Shaping a nanobody against dUTP diphosphatase

The starting design is a 116-residue nanobody that lies against strands and nearby loops of its target, dUTP diphosphatase, using its framework as well as its three binding loops, CDR1 to CDR3. All structures and binding changes here are computed predictions, not laboratory measurements.

Target sequence: MMKIKVKEIRPGSLPERHGDWVDLKAGLTVKYNKGDFVMIPLGVAMRLPQGYEGHLLPRSSTFKKYGVLLVNGTGIIDNAYAGNGDEWHFPVFATRDGVIRKGERIAQFRAVPVMKSVKFSLVSDLDGPNRGGFGSTGR

Starting design: EVQLVESGGGLVQAGGSLRLSCAASGSISSDFWMGWYRQAPGKQRVVVASISSGGLTLYSNSVKGRFTISRDNAKNTVYLQMNSLKPEDTAVYYCWLLTRRLNIYWGQGTQVTVSS

Predicted complex (target, then binder):
């Protein structure tokens, strides 16, 4: 079992595990207009285990419900962003006017091991058959 | 670590102008977005303007047409030109920097007071 230290910066902001991901809540009510860039506080600071980083995404319902898009698609939260004042945020672009109310589950995350060092070995041939592709199942 | 230092705040009469500056210093793993929030007394901190490292600018509706954000990437400095100031613009203005890894750094704030 992975243990994540959490500081509840804003009341009612504790994360909730739902399936493979952990849901994060808006830490306060945020009103926005079309074209706004807003950084929605998630009400927590967390310390992930050594060697891990956080991967933050919207929930599947977030765009449908609120019309906001996470800037750059996926948020990567450094292991070192773990002090008492290092509140996690959900930075979004608003495609329409709207409101996200305190406590609404707007984002989700996983703690993911940081990638080990990588060396590429250039080859002319990858031994083995193709697994799939266009027409692979046609006869 | 990143440090942000705001300057240029002060007292100005309605209709006047101010130019805020925010210099970023320290170790920046990746520079991505900078901008300004403001906080009026007794209210939440709210967005004013933002600018990406590539020069994309976004403004809140309350400041569009009056405020202009710009940046000098060589100096890691962002500017906010505030024209046609109103008493409603009175607030502490906070510079912020958001890294590609969602680290947020905030300045200490600079007071802007617009008198009628």
């Amino acid at each position: 079992m992975m243990k994540i230290k959490v500081k509840e910066i804003r009341p009612g902001s504790l994360p909730e595990r739902h399936g493979d991901w952990v849901d994060l809540k808006a830490g306060l009510t945020v009103k926005y207009n079309k074209g706004d860039f807003v950084m929605i506080p998630l009400g927590v600071a967390m310390r992930l285990p050594q060697g891990y980083e956080g991967h933050l995404l919207p929930r599947s319902s977030t765009f449908k419900k609120y019309g906001v898009l996470l800037v750059n698609g996926t948020g990567i939260i450094d292991n070192a962003y773990a002090g008492n004042g290092d509140e996690w945020h959900f930075p979004v672009f608003a495609t329409r006017d709207g409101v996200i109310r305190k406590g609404e589950r707007i984002a989700q995350f996983r703690a993911v091991p940081v990638m080990k060092s990588v060396k590429f070995s250039l080859v002319s041939d990858l031994d083995g058959p193709n697994r799939g592709g266009f027409g692979s199942t046609g006869r | 670590e990143v440090q942000l230092v705001e300057s240029g705040g002060g007292l100005v009469q309605a209709g006047g102008s101010l130019r805020l500056s925010c210099a970023a210093s320290g170790s920046i793993s990746s520079d991505f977005w900078m901008g300004w929030y403001r906080q009026a007394p007794g209210k939440q901190r709210v967005v004013v303007a933002s600018i990406s490292s590539g020069g994309l600018t976004l403004y809140s509706n309350s400041v569009k047409g009056r405020f202009t954000i710009s940046r000098d990437n060589a100096k890691n400095t962002v500017y906010l030109q505030m024209n046609s100031l109103k008493p409603e613009d009175t607030a502490v203005y906070y510079c912020w920097l958001l890294t590609r890894r969602l680290n947020i750094y905030w300045g200490q704030g600079t007071q802007v007071t617009v008198s009628s």

Residues are numbered sequentially along each chain, not by an antibody scheme. The binder's Trp33, Ser50, Leu58 and Trp96 gather around target Phe37, while its Tyr37, Trp96, Leu98, Ile104 and Trp106 surround target Met39. In CDR3, Arg101 forms salt bridges with target Glu53 and Asp78, Leu102 rests on target Gly75, Ile77 and Pro91, and Asn103 meets target Tyr81. Framework residues Tyr37, Gln44 and Asn61 add hydrogen bonds. Every change is made in the binder, and each mutant is built from and compared with the incumbent, the best design so far.

How do L98W and R101Y alter the way the binder is predicted to recognise the target?

Result: Modelled recognition worsens greatly, and the starting design stays. In CDR3, Trp98 keeps leucine's contact with target Pro91 but trades Met39 for Phe37 and Val71. Tyr101 still lies against target Ile76 and Asp78, but its neutral ring cannot form arginine's salt bridges. Binder Leu102 gains a backbone hydrogen bond to target Ile76, while framework Tyr37 lets go of target Met39 and framework Gln44 loses its bond to target Thr29. Lost charge and added bulk may both contribute.

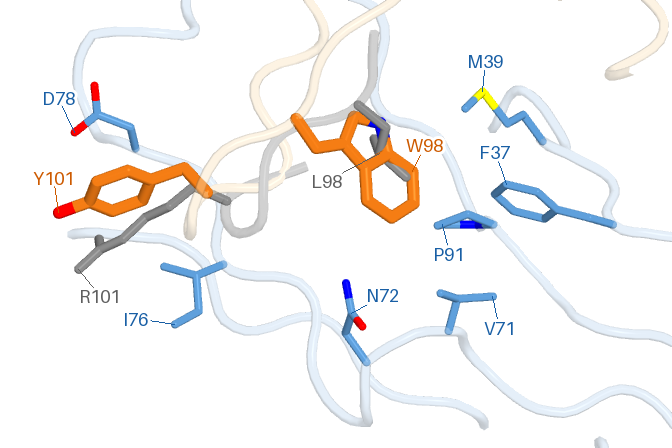
R101Y and L98W are shown near target Phe37, Met39, Ile76, Asp78 and Pro91, with old side chains gray, new ones orange and target residues blue. Throughout, dashed lines are the polar contacts of just the one model drawn; a bond that most other predictions lack is treated as absent in the text.

True or false: the mutant with S50N and N103A is expected to outperform the incumbent in binding the target.

Result: True, it is expected to outperform it, and both changes carry forward. In CDR2, Asn50 touches target Phe37 as serine does, and its longer amide side chain also hydrogen bonds to that residue's backbone. In CDR3, Ala103 keeps asparagine's contact with target Tyr81, suggesting that a methyl group is enough beside this ring. Either change could supply the gain.

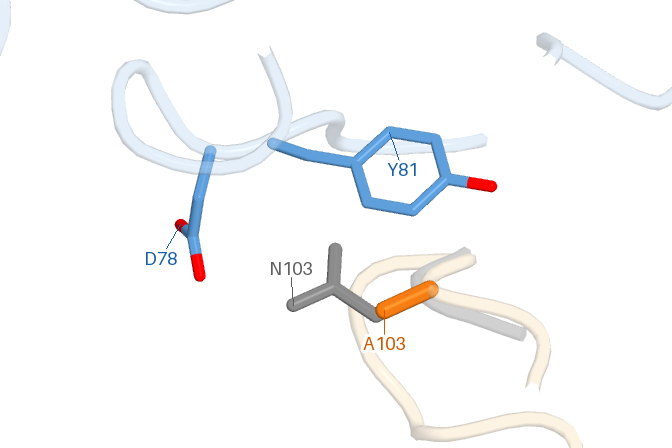
N103A is shown with target Asp78 and Tyr81.

Do L58F and L102I make this nanobody a weaker predicted binder?

Result: Yes, it is predicted to be weaker, so neither change is kept. Phe58 in CDR2 meets the same target rings as leucine, Phe37 and Phe93. Ile102 keeps target Gly75 and Pro91 and gains a backbone hydrogen bond with Ile76, but loses Ile77. Isoleucine branches closer to the backbone than leucine and may fit this patch less well, though the larger residue at 58 could also be responsible.

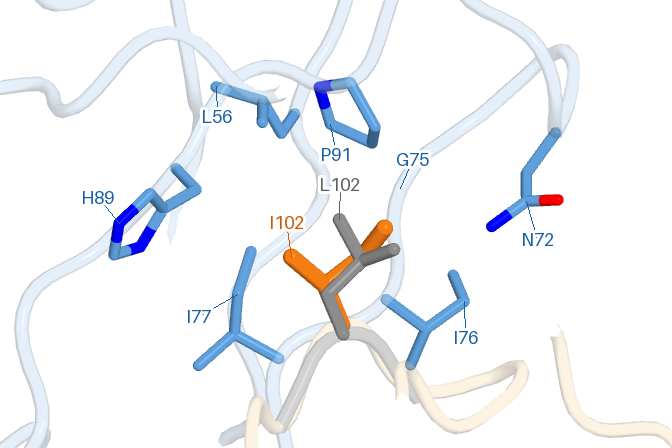
L102I is shown with target Gly75, Ile76, Ile77 and Pro91.

What is the computed binding outcome of R101W with A103W?

Result: A large computed reduction, and the incumbent stands. Tryptophan removes the positive charge facing target Glu53 and Asp78, and a second tryptophan replaces the small alanine beside target Tyr81. The mutant cannot be placed reliably on the target, so its contacts are unknown, and charge loss and crowding are only plausible explanations.

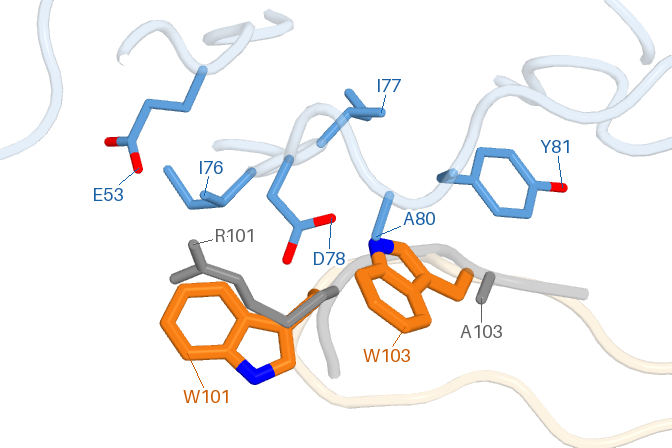
R101W and A103W are shown with target Glu53, Ile76, Asp78 and Tyr81.

How do Y59L and R101K alter modelled recognition of the target?

Result: Predicted recognition worsens, and both changes are dropped. CDR2 position 59 only grazes target Asp36, whether tyrosine or leucine. Lys101 preserves arginine's salt bridges to target Glu53 and Asp78 and its packing against Ile76 and Asp78, and adds a backbone hydrogen bond with Asp78. These contacts do not explain the decline.

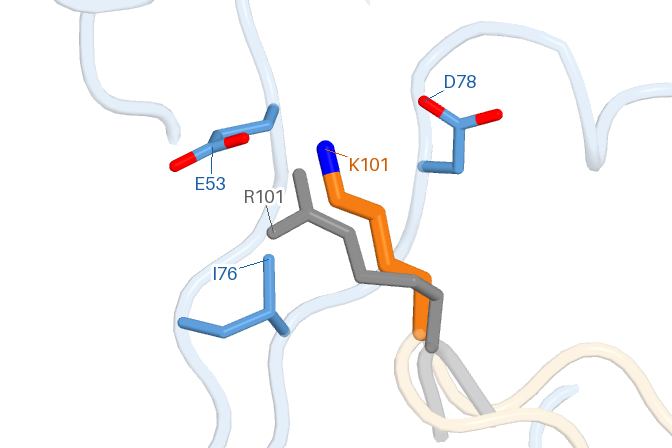
R101K is shown with target Glu53, Ile76 and Asp78.

True or false: the mutant with N50E and R101G would beat the incumbent in predicted binding.

Result: False, it is predicted to fall far short and is set aside. Glutamate puts a negative charge where binder Asn50 bonds to the backbone of target Phe37. Glycine removes the side chain that pairs with target Glu53 and Asp78, and may loosen CDR3. No dependable binding arrangement emerges to show which matters more.

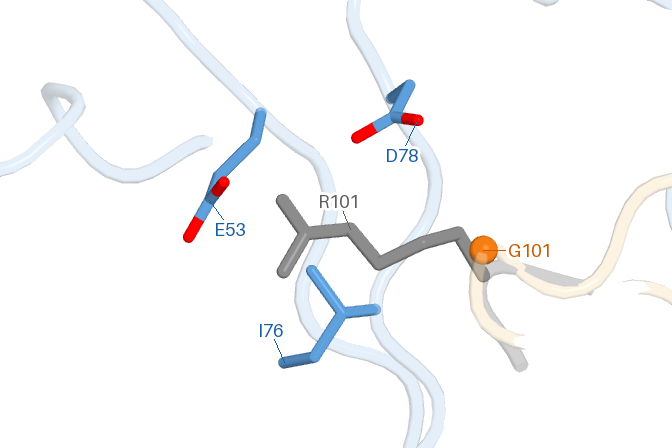
R101G is shown laid onto the earlier design's pose, with target Glu53, Ile76 and Asp78.

Do Y59F and R101K weaken the binder's expected hold on the target?

Result: Yes, the expected hold is weaker, and the incumbent remains. Binder Phe59, like tyrosine, hardly reaches target Asp36. Lys101 again lies against target Ile76 and Asp78, this time without the salt bridges. Arginine's broad, flat charged group may suit this acidic patch better than lysine's compact tip, but both lysine mutants also replace binder Tyr59, so the effects cannot be separated.

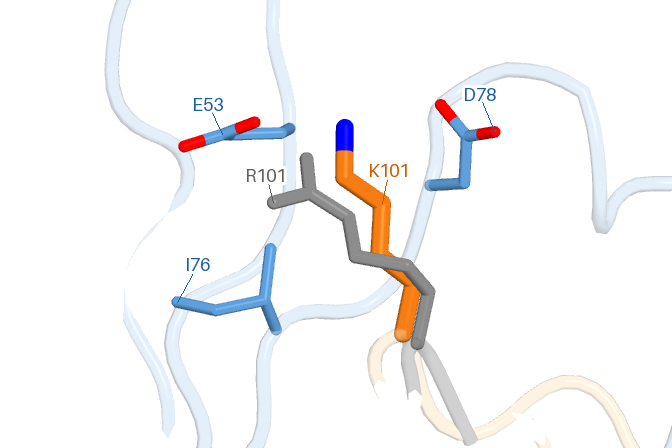
R101K is shown beside target Glu53, Ile76 and Asp78.

What happens to predicted binding with L58Y and L98F?

Result: A large predicted reduction, so both leucines stay. In the incumbent, Leu58 lies against target Phe37 and Phe93, and Leu98 against target Pro91. Rigid aromatic rings may be too large for these spaces, although the mutant's placement is too uncertain to reveal any clash.

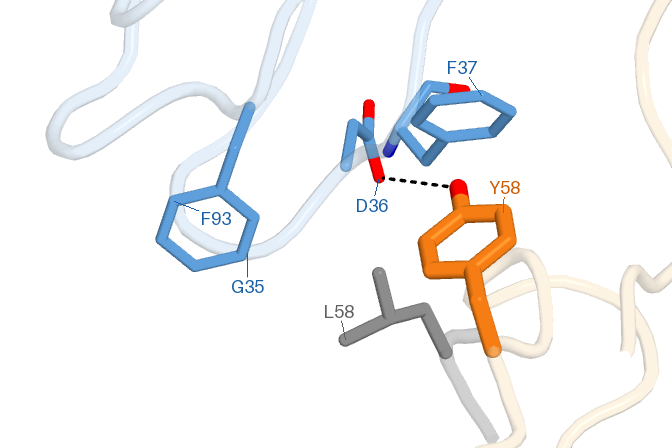
L58Y is shown with target Gly35, Asp36, Phe37 and Phe93.

How is recognition expected to shift with L102I and A103L?

Result: Computed recognition worsens sharply, and neither change is adopted. These neighbours in CDR3 replace the leucine on target Gly75, Ile77 and Pro91 and the alanine on target Tyr81. The prediction offers no trustworthy new contacts. Altered branching beside a bulkier residue may disturb how the loop sits.

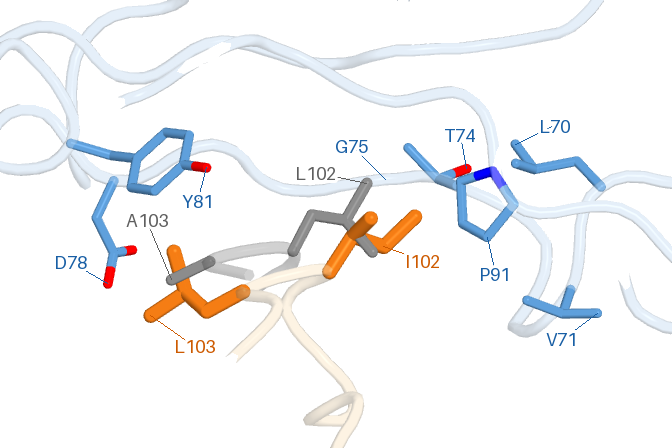
L102I and A103L are shown with target Gly75, Asp78, Tyr81 and Pro91.

True or false: F32N with L58I would give better modelled binding than the incumbent.

Result: True, modelled binding improves, and this mutant becomes the incumbent. Ile58 keeps leucine's contacts with target Phe37 and Phe93 and also reaches Asp36, so a different shape of the same size may fit more closely. CDR1 position 32 has no consistent contact with the target before or after, but an indirect contribution remains possible.

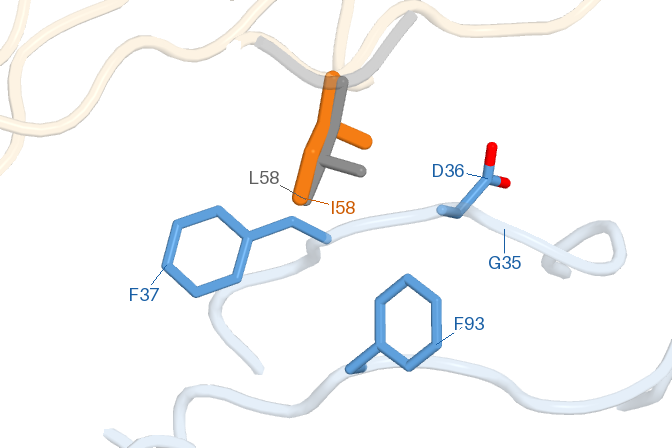
L58I is shown with target Gly35, Asp36, Phe37 and Phe93.

Do N50S and I104V make the nanobody a weaker binder in the prediction?

Result: No, a stronger predicted binder, and both changes carry forward. Returning to Ser50 gives up the hydrogen bond to target Phe37 but keeps the packing. In CDR3, Val104 retains isoleucine's contacts with target Met39 and His89, and its backbone gains a hydrogen bond to target Tyr81. Elsewhere, packing is lost between binder Trp33 and target Val71, and between binder Tyr37 and target Met39. The smaller valine may let the loop settle closer, and the bond from Asn50 appears dispensable here.

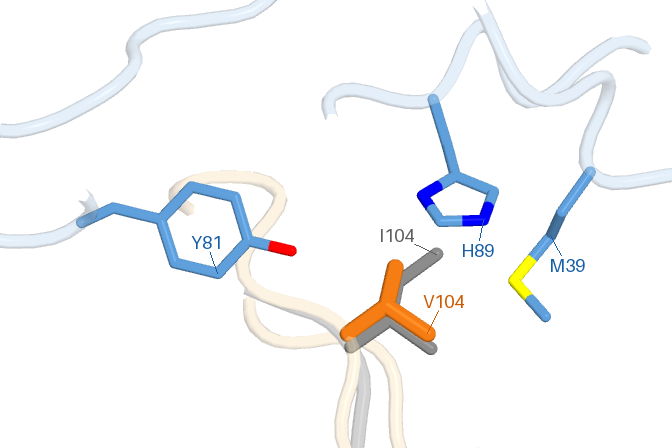
I104V is shown with target Met39, Tyr81 and His89.

What is the expected binding outcome of S50G with L98F?

Result: A steep fall in expected binding, leaving the incumbent in place. Glycine removes the small side chain against target Phe37, while phenylalanine enlarges the one against target Met39 and Pro91. The mutant finds no convincing position on the target. Its decline fits the earlier signs that a ring is unwelcome at binder position 98, though glycine may share the blame.

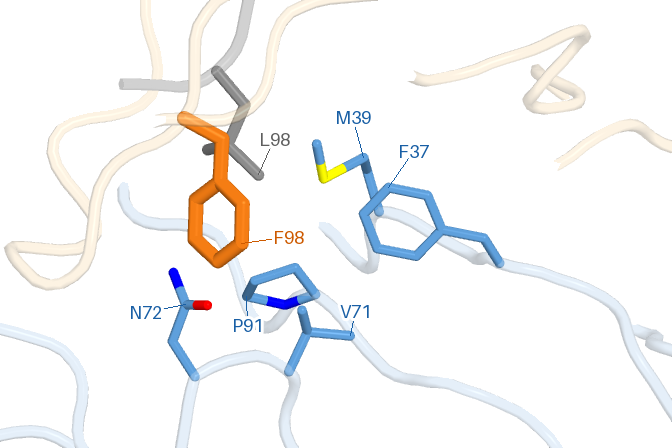
L98F is shown with target Phe37, Met39, Val71 and Pro91.

How do W96R and L98A affect computed recognition of the target?

Result: Predicted recognition becomes much worse, and the mutant is discarded. In the incumbent's CDR3, Trp96 covers target Phe37 and Met39, and Leu98 spans target Met39 and Pro91. Arginine brings charge to this oily surface and alanine covers less of it. That probably undermines hydrophobic packing, although the new contacts cannot be established.

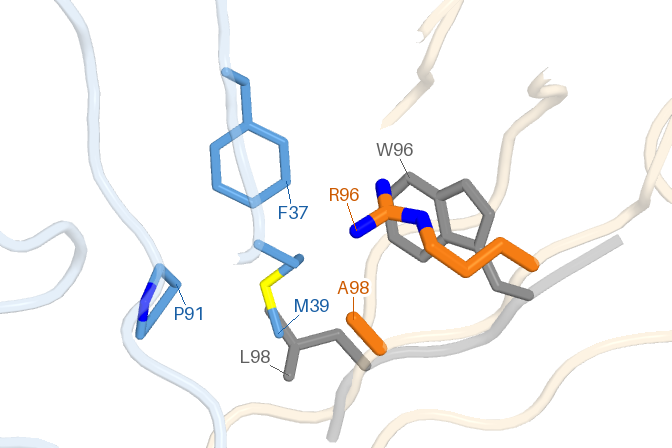
W96R and L98A are shown with target Phe37, Met39 and Pro91.

True or false: the mutant with W96S and L98Y is predicted to bind better than the incumbent.

Result: False, it is predicted to bind far worse, and the incumbent holds. Serine removes the broad ring over target Phe37 and Met39, and tyrosine replaces the leucine beside target Met39 and Pro91. The modelled complex is too uncertain to inspect, but a ring at binder position 98 apparently cannot make up for one lost at 96.

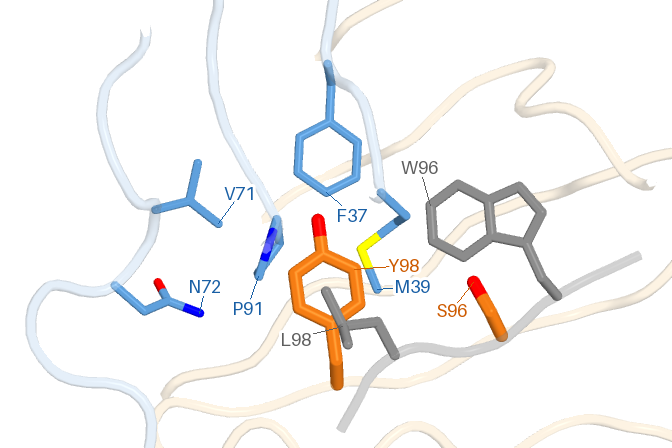
L98Y and W96S are shown with target Phe37, Met39, Val71 and Pro91.

Do S50Q and A103L weaken modelled binding?

Result: Yes, modelled binding is much weaker, and neither change is kept. Gln50 adds a hydrogen bond to the backbone of target Phe37, and Leu103 reaches target Ile77 as well as Tyr81. Binder Leu98 gains target Phe37, and the backbones of binder Arg100 and Arg101 bond to target Asn72 and Ile76, respectively. However, binder Ile58, Asn61 and Arg101 lose their respective packing against target Asp36, Asn33 and Asp78. The larger side chains may shift the binder into a poorer overall fit despite the new bonds.

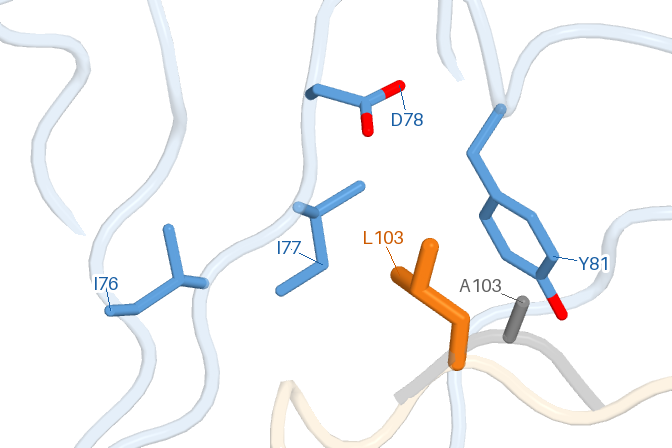
A103L is shown with target Ile76, Ile77, Asp78 and Tyr81.

The best design overall is the incumbent produced by N50S and I104V. It differs from the start by F32N, L58I, N103A and I104V, with position 50 back at serine. It is predicted to bind far better than the starting design, and its interface is modelled with confidence.

Final design: EVQLVESGGGLVQAGGSLRLSCAASGSISSDNWMGWYRQAPGKQRVVVASISSGGLTIYSNSVKGRFTISRDNAKNTVYLQMNSLKPEDTAVYYCWLLTRRLAVYWGQGTQVTVSS

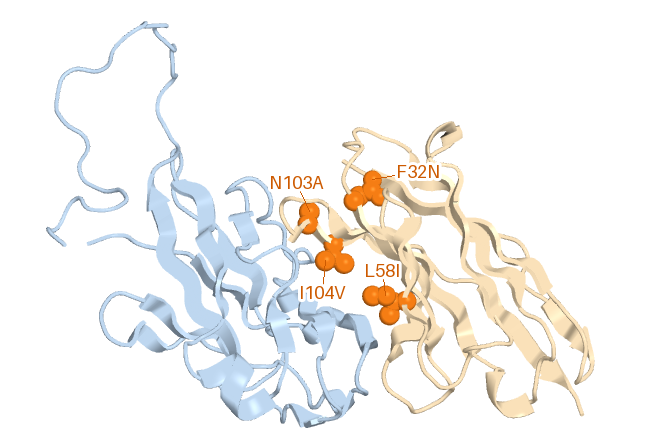
The whole final complex is shown with the target pale blue, the binder pale orange and the side chains that differ from the start as orange spheres.

Because the changes come in pairs, preferences at single positions are inferences. The predictions favor hydrophobic cover over target Phe37, Met39 and Pro91, supplied by a broad aromatic at binder position 96 and leucines at 98 and 102, with Trp33 and Trp106 alongside. They favor arginine at binder position 101, facing target Glu53 and Asp78. Framework Tyr37, Gln44 and Asn61, never varied, provide hydrogen bonds to target Met39, Thr29 and Asn33, respectively.

Around that core, the predictions favor compact binder side chains: serine or asparagine at 50 against target Phe37, isoleucine at 58 against target Asp36, Phe37 and Phe93, alanine at 103 beside target Tyr81, and valine at 104 against target Met39 and His89. In the pairings tried, they argue against aromatic rings at 58 or 98, isoleucine at 102, bulk at 103, glycine or longer side chains than asparagine at 50, and giving up the binder's Trp96 or Arg101.